The starting design was a 69-residue minibinder that lay along an exposed strand of its target, a STAS/SEC14 domain-containing protein from Pseudoalteromonas xiamenensis. All structures and binding effects described here were computed, not measured.

Target sequence: MPHRERPFFYTTEFEKESLLLRAKATGHGKAEEVKQMFDVLTLIAKENNLTKLLINVEELTLDYSSEKMIDILYHIEQQHLDISIARIINQNEFKNDLIELFAEKHNLKIKNFTCEAPAIEWLNSQ

Starting design: MRYQLVLIIVDEDRGIVRIIFASAEDPRARREVEREYEAARRRGLEAPLLYVEPSDERVAAVLARLLRR

Modelled complex:
């Protein structure tokens, strides 16, 4: 099935008594799906007093324009979240660079990593 | 975006909560959820499965209610 897009789905997991929400997202994510996923993950974190999000997006394709990515990032900024977000990516591409540049400019605690260990170290230092 | 399947797996002995979100309209996504459901059932875990509309308010409200239990 070489031309069929992989379905968007995501999983999340946390241990009671921890501050860390782990997540993994896969497939082709449309802008509305990714925005909704973020809203759901942050609600779960808020309701369970989790302050750190580690999300693996190595198998996630952001199937939308950079303009829509910016719209999602403004949405995130407007939530005034008190969580730190580490994203595990498999390669540098423009949308990943855009996310880090936006986060730096807007003072958001969002950062990209290629390995889990440095990501966890960063989350623990925030 | 169409309806989502949401599978919530609570492992009380380990203190772990796992939640799986998948598009209900994609057979491959449904199979992934079914695999996880069967695995949780074989372990004797409570694993409610929900079929929810993809509106932000409805998905968020359902999850908030379930996680407060």
């Amino acid at each position: 099935m070489p031309h069929r897009e992989r379905p968007f789905f995501y999983t999340t997991e946390f241990e009671k008594e921890s501050l860390l929400l782990r997540a993994k997202a896969t497939g082709h994510g449309k802008a509305e799906e990714v925005k909704q996923m973020f809203d759901v993950l942050t609600l779960i974190a808020k309701e369970n007093n989790l302050t750190k999000l580690l999300i693996n997006v190595e198998e996630l394709t952001l199937d939308y324009s950079s303009e829509k990515m910016i719209d999602i990032l403004y949405h995130i900024e407007q939530q005034h979240l008190d969580i730190s977000i580490a994203r595990i990516i498999n390669q540098n591409e423009f949308k990943n660079d855009l996310i880090e540049l936006f986060a730096e400019k807007h003072n958001l605690k969002i950062k990209n990593f290629t390995c889990e260990a440095p990501a966890i170290e960063w989350l623990n230092s925030q | 975006m169409r309806y989502q399947l949401v599978l919530i797996i609570v492992d009380e002995d380990r203190g772990i909560v796992r939640i799986i979100f998948a598009s209900a309209e994609d057979p491959r996504a449904r199979r992934e959820v079914e695999r996880e459901y069967e695995a949780a059932r074989r372990r004797g875990l409570e694993a409610p499965l929900l079929y929810v509309e993809p509106s932000d308010e409805r998905v968020a409200a359902v999850l908030a209610r379930l996680l407060r239990r």

The binder's second strand paired with the target's, with backbone hydrogen bonds from binder G15, V17, I19 and F21 to target K16, F14, T12 and Y10, respectively. Binder I19 and F21 also reached I44 and V40 on a target helix, while the binder's first helix covered target P7 and F9. Each trial applied one or more swaps to the best design so far.

## Trial 1: E12R

Binder E12, in a loop, formed a salt bridge with target K16. Reversing its charge had a positive predicted effect, and the swap was kept. R12 found no lasting partner, while binder D56 gained contact with target L43 and binder I19 left target I44. The salt bridge was apparently dispensable, though these contacts do not explain the gain.

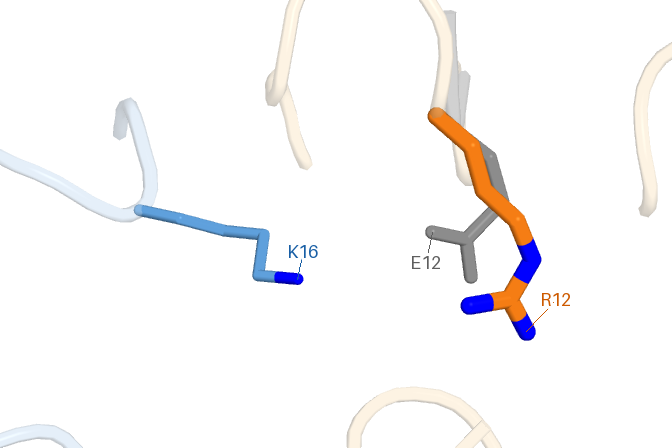
E12R beside target K16, with the old side chain in gray, the new one in orange and the target in blue. In every panel, a dashed line is a polar contact in that particular model; the description keeps to bonds found in a majority of the models.

## Trial 2: I20V/A60M

Binder I20 rested on target F9 and T11, and A60, in the binder's second helix, on target L43. The pair was predicted to stabilize the complex and was carried forward. Valine kept both strand contacts, and methionine reached target E47 as well as L43. Fuller coverage of the target helix may have helped, but neither swap was tested alone.

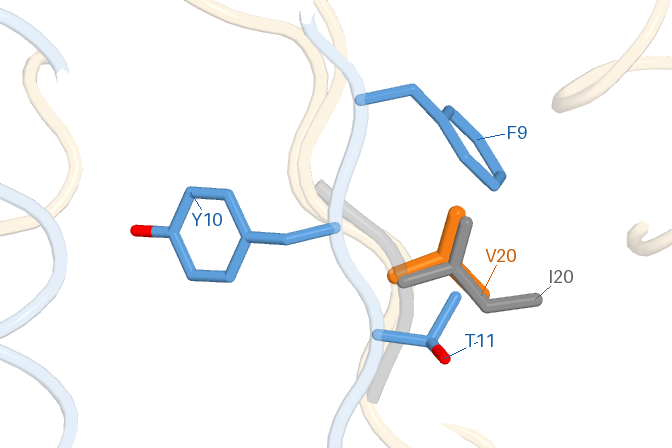
I20V with target F9, Y10 and T11.

## Trial 3: R18K/E53P

Binder R18 lay across target T11 and E13, forming a salt bridge with the latter, while loop residue E53 grazed target Q36. The predicted effect was strongly negative. K18 only brushed target T11 and T12, P53 had no stable contact, and the binder shifted, its first helix leaving target P7. Lysine may lack arginine's reach, or proline may have distorted the loop.

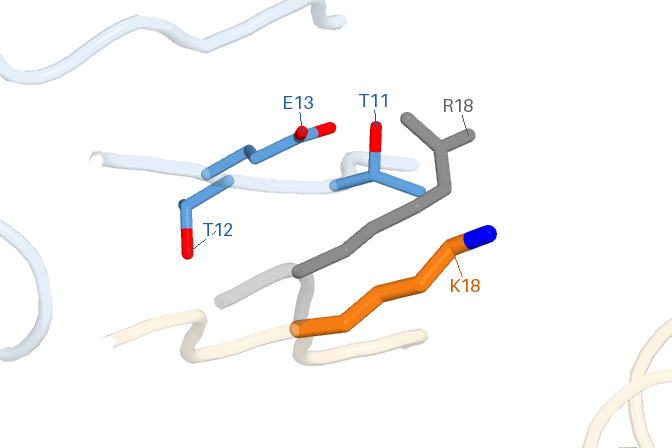
R18K with target T11, T12 and E13.

## Trial 4: I19M/E57R

Binder I19 touched target T12 and bonded to its backbone; E57, in the second helix, had no regular partner. These swaps were predicted to stabilize the complex, and both stayed. M19 held the backbone bond and reached target I44, and a hydrogen bond appeared between binder R2 and target Q36. Flexible methionine plausibly suits that hydrophobic spot, although R57, still out of contact, could have contributed through charge.

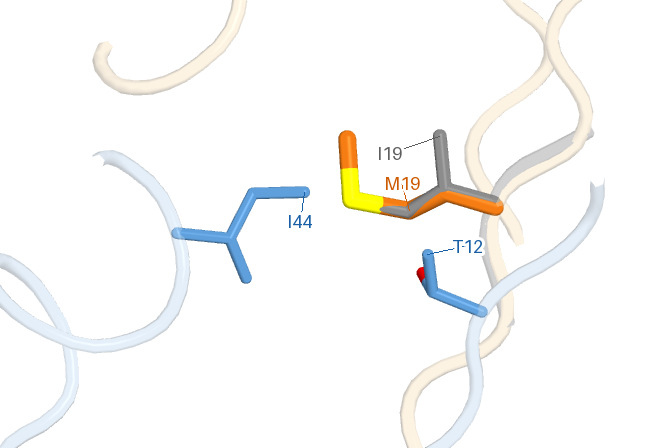
I19M with target T12 and I44.

## Trial 5: V17L

Binder V17 met target F14 through both backbone and side chain. This single swap was predicted to destabilize the complex greatly. Leucine kept those contacts and added target I44, but binder R2, P54 and L67 lost target Q36, V40 and K16, respectively. The longer side chain may have crowded the interface, and leucine also favors strands less than valine does.

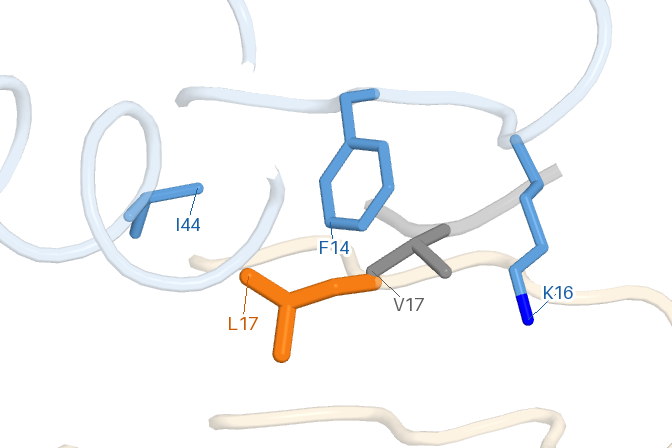
V17L with target F14, K16 and I44.

## Trial 6: V17I/L63D

Binder V17 sat against target F14, and L63, in the second helix, lightly touched target F14 and N48. A large negative effect was predicted. I17 preserved valine's contacts, D63 made none that lasted, and binder P54 and M60 lost target V40 and E47. Either extra bulk on the strand or a charge near the phenyl ring of target F14 could be responsible.

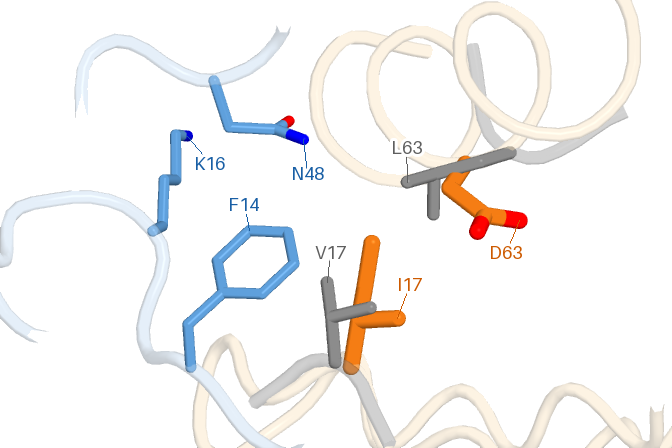
V17I/L63D with target F14, K16 and N48.

## Trial 7: M19Q/L67R

Binder M19 leaned on target I44, and L67, late in the second helix, on target K16. Together the swaps were predicted to destabilize the complex severely. Q19 added a hydrogen bond with target T12 but gave up I44, while R67 turned to target N48 and the backbone of E47. The new polar contacts probably could not repay the lost hydrophobic one.

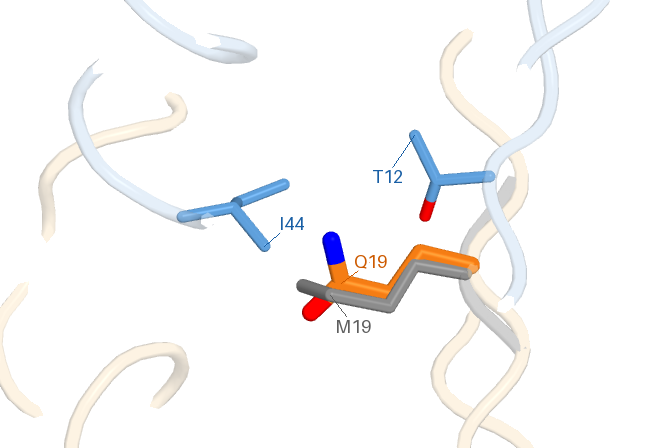
M19Q with target T12 and I44.

## Trial 8: G15E/V20Q

Binder G15 made the backbone bond to target K16, and V20 contacted target T11. The predicted effect was heavily negative. The new glutamate kept the backbone bond and Q20 touched target F9 and T11, yet binder F21 lost target I44 and binder P54 lost target V40. Position 15 may need glycine's backbone freedom, though the polar glutamine could share the blame.

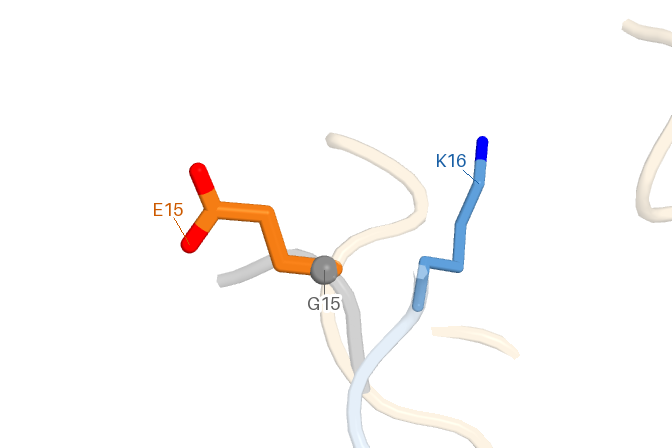
G15E with target K16.

## Trial 9: Q4L/M19Q

Q4, on the binder's first strand, skimmed target Y10 and Q36, while M19 touched target I44. Here the predicted effect was negative. L4 remained marginal, and Q19 again exchanged target I44 for extra hydrogen bonding with T12. Binder A64 picked up target E47 and N48, but a second setback involving glutamine suggests that position 19 prefers a nonpolar side chain.

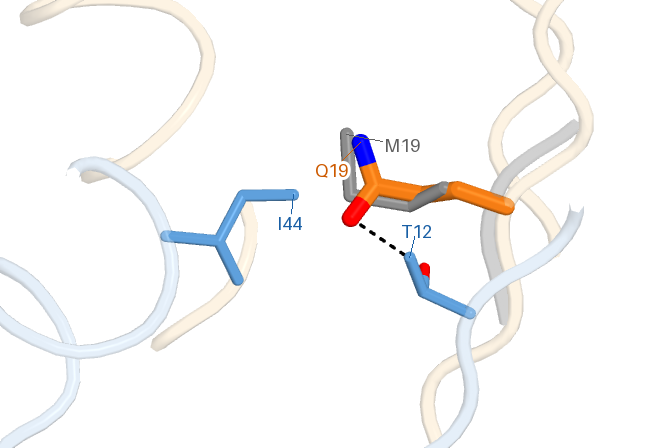
M19Q near target T12 and I44.

## Trial 10: V17I/M19K

Binder V17 and M19 both paired with the target strand, their side chains meeting target F14 and I44. Replacing them was predicted to destabilize the complex sharply. The binder shifted, and its backbone bonds to target F14 and K16 disappeared, while K19 kept only the bond to target T12. A charge in this hydrophobic patch, next to a bulkier residue, may have pried the strands apart.

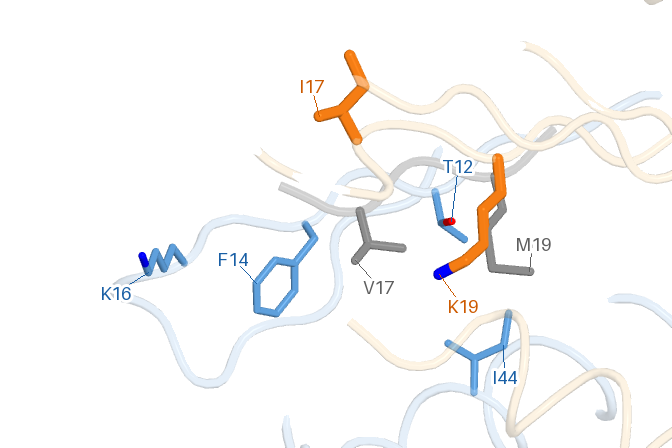
V17I/M19K with target T12, F14, K16 and I44.

## Trial 11: Q4F/L63F

Both binder residues made only glancing contacts, Q4 with target Y10 and Q36, and L63 with target F14 and N48. The two aromatic swaps had a strongly negative predicted effect. F63 settled against those same neighbors and F4 grazed target F8, but binder R2, P54 and L67 lost their partners. The rings may have been too large to fit without displacing other parts of the interface.

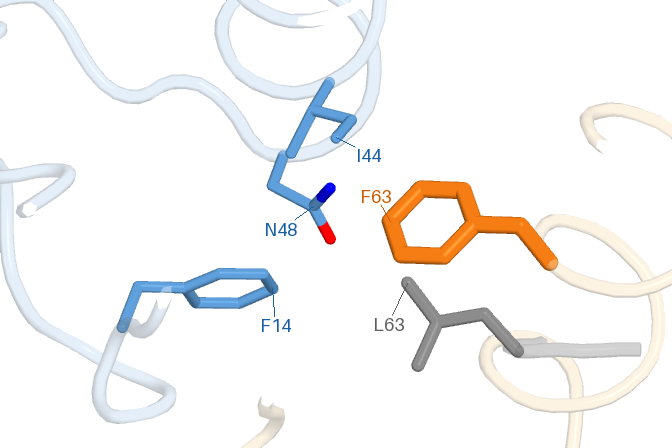
L63F with target F14, I44 and N48.

## Trial 12: V17L/S55G

Binder V17 lay on target F14, and loop residue S55 brushed target V40 and L43. The pair was predicted to destabilize the complex by a wide margin. L17 still held F14, G55 made no consistent contact, and binder I16 and P54 came away from target E13 and V40. Given trial 5, leucine alone could account for this, and glycine offered no rescue.

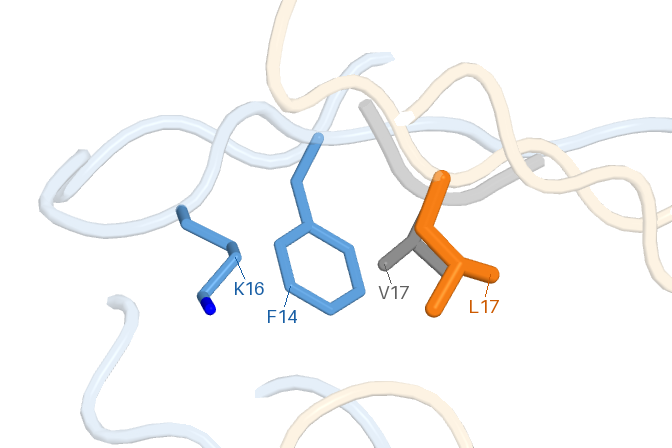
V17L with target F14 and K16.

## Trial 13: R18Q/F21W

Binder R18 formed the salt bridge with target E13, and F21 nestled among target Y10, V40 and I44. The predicted effect of changing both was negative. Q18 replaced the salt bridge with a neutral hydrogen bond, while W21 retained Y10 and V40 but missed I44. Lost charge pairing and a poorer fit for the larger ring are both plausible causes.

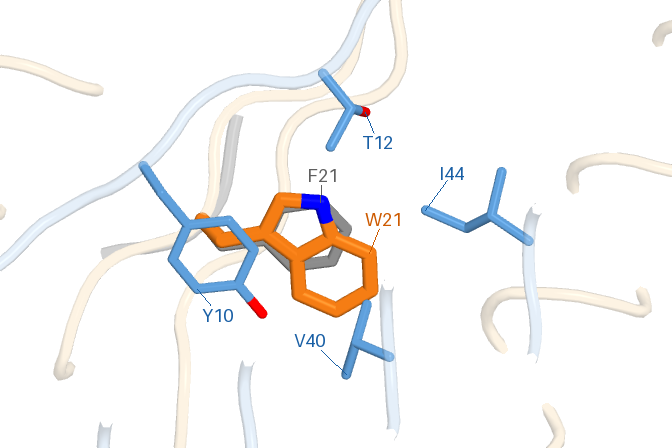
F21W with target Y10, T12, V40 and I44.

## Trial 14: G15N/A22K

At opposite ends of the binder's pairing strand, G15 bonded to target K16 and A22 just reached target F9. A large negative effect was predicted. The variant could not be placed reliably on the target, so no contacts explain the result. It fits a need for glycine at position 15, without ruling out harm from the lysine.

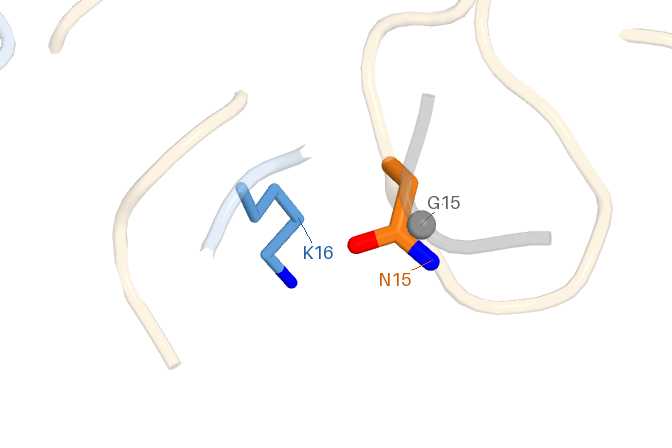
G15N near target K16, with the variant overlaid on the earlier design's pose.

## Trial 15: D26V/P54L

Both binder residues sat in loops, D26 against target P7 and P54 against target Q36 and V40. The swaps were predicted to destabilize the complex. V26 hardly reached P7, L54 kept only Q36, and binder M60 lost target E47. Proline's rigid ring may have held its loop against the target helix in a way that leucine could not.

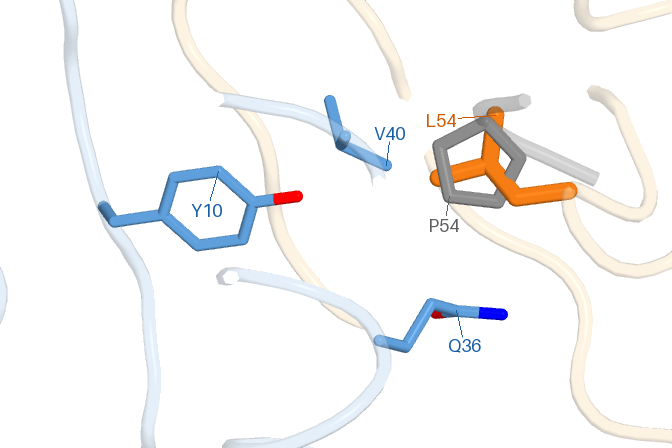
P54L with target Y10, Q36 and V40.

## Trial 16: G15V/R28Y

Binder G15 paired with target K16, while R28, in the first helix, covered target P7 and hydrogen-bonded to the backbone of target E5. The predicted effect was very negative. V15 added side-chain contact with K16, and Y28 kept P7 but dropped the E5 bond. That lost bond may have mattered, as may strain from putting a branched residue in glycine's place.

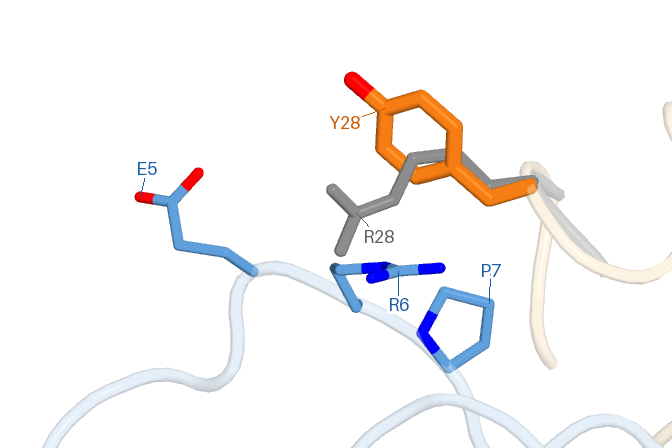
R28Y with target E5, R6 and P7.

## Trial 17: M19A/L67A

Binder M19 contacted target I44, and L67 contacted target K16. Trimming both was predicted to destabilize the complex. A19 retained just its backbone bond, A67 met target F14 and hydrogen-bonded with K16, and binder L63 moved onto target I44. This rearrangement probably did not make up for the missing methionine.

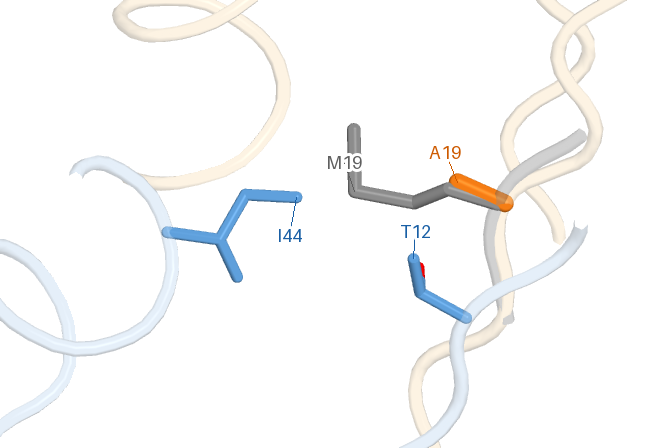
M19A with target T12 and I44.

## Trial 18: L63V/R69S

Binder L63 made faint contact with target F14 and N48, and the terminal R69 had no settled partner. The predicted effect was positive, and both swaps were kept. Neither new residue engaged the target consistently, and binder L67 lost target K16, so the contacts do not explain the gain. A smaller, still nonpolar residue at 63 might have eased crowding, but the swaps were not separated.

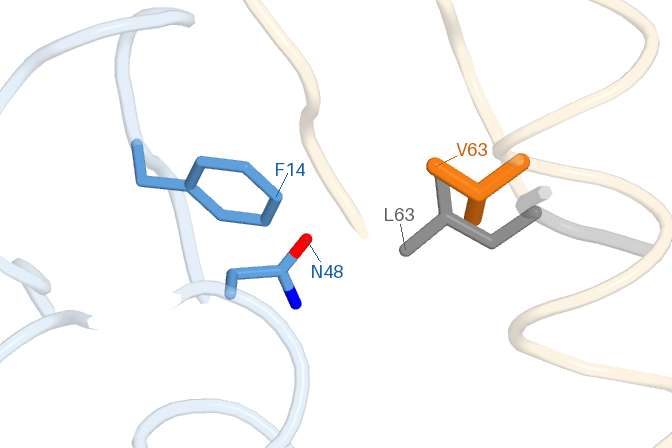
L63V with target F14 and N48.

## The resulting design

The best design overall came from trial 18 and carried E12R/I19M/I20V/E57R/A60M/L63V/R69S. Together these swaps were predicted to stabilize the complex greatly relative to the start.

Final design: MRYQLVLIIVDRDRGIVRMVFASAEDPRARREVEREYEAARRRGLEAPLLYVEPSDRRVMAVVARLLRS

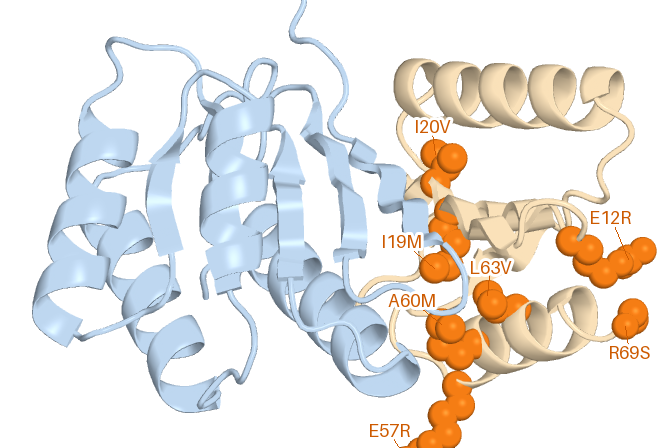
The whole final complex, with the target in pale blue, the binder in pale orange and side chains that differ from the start as orange spheres.

## What this target wants from a binder

The predictions favor a binder strand whose positions 15, 17, 19 and 21 pair with the backbone of target K16, F14, T12 and Y10. On it, they favor glycine at 15, compact valine at 17 against target F14, a long nonpolar residue such as methionine at 19 against target I44, and phenylalanine at 21 among target Y10, V40 and I44. In between, binder I16 and R18 engage target E13, the arginine through a salt bridge, and binder V20 covers target T11.

Around that strand, the favored design holds target E5 and P7 with R28, target F9 with E32, and the target helix with P54 and M60.

The predictions argue against more bulk at binder position 17, polar or very small residues at 19, any side chain at 15, and aspartate or a large ring at 63. Of these, only V17L was tested alone, so the rest are inferences from paired swaps. Added contacts were a poor guide by themselves: several variants gained one locally, lost others along the target helix and were predicted to bind less well.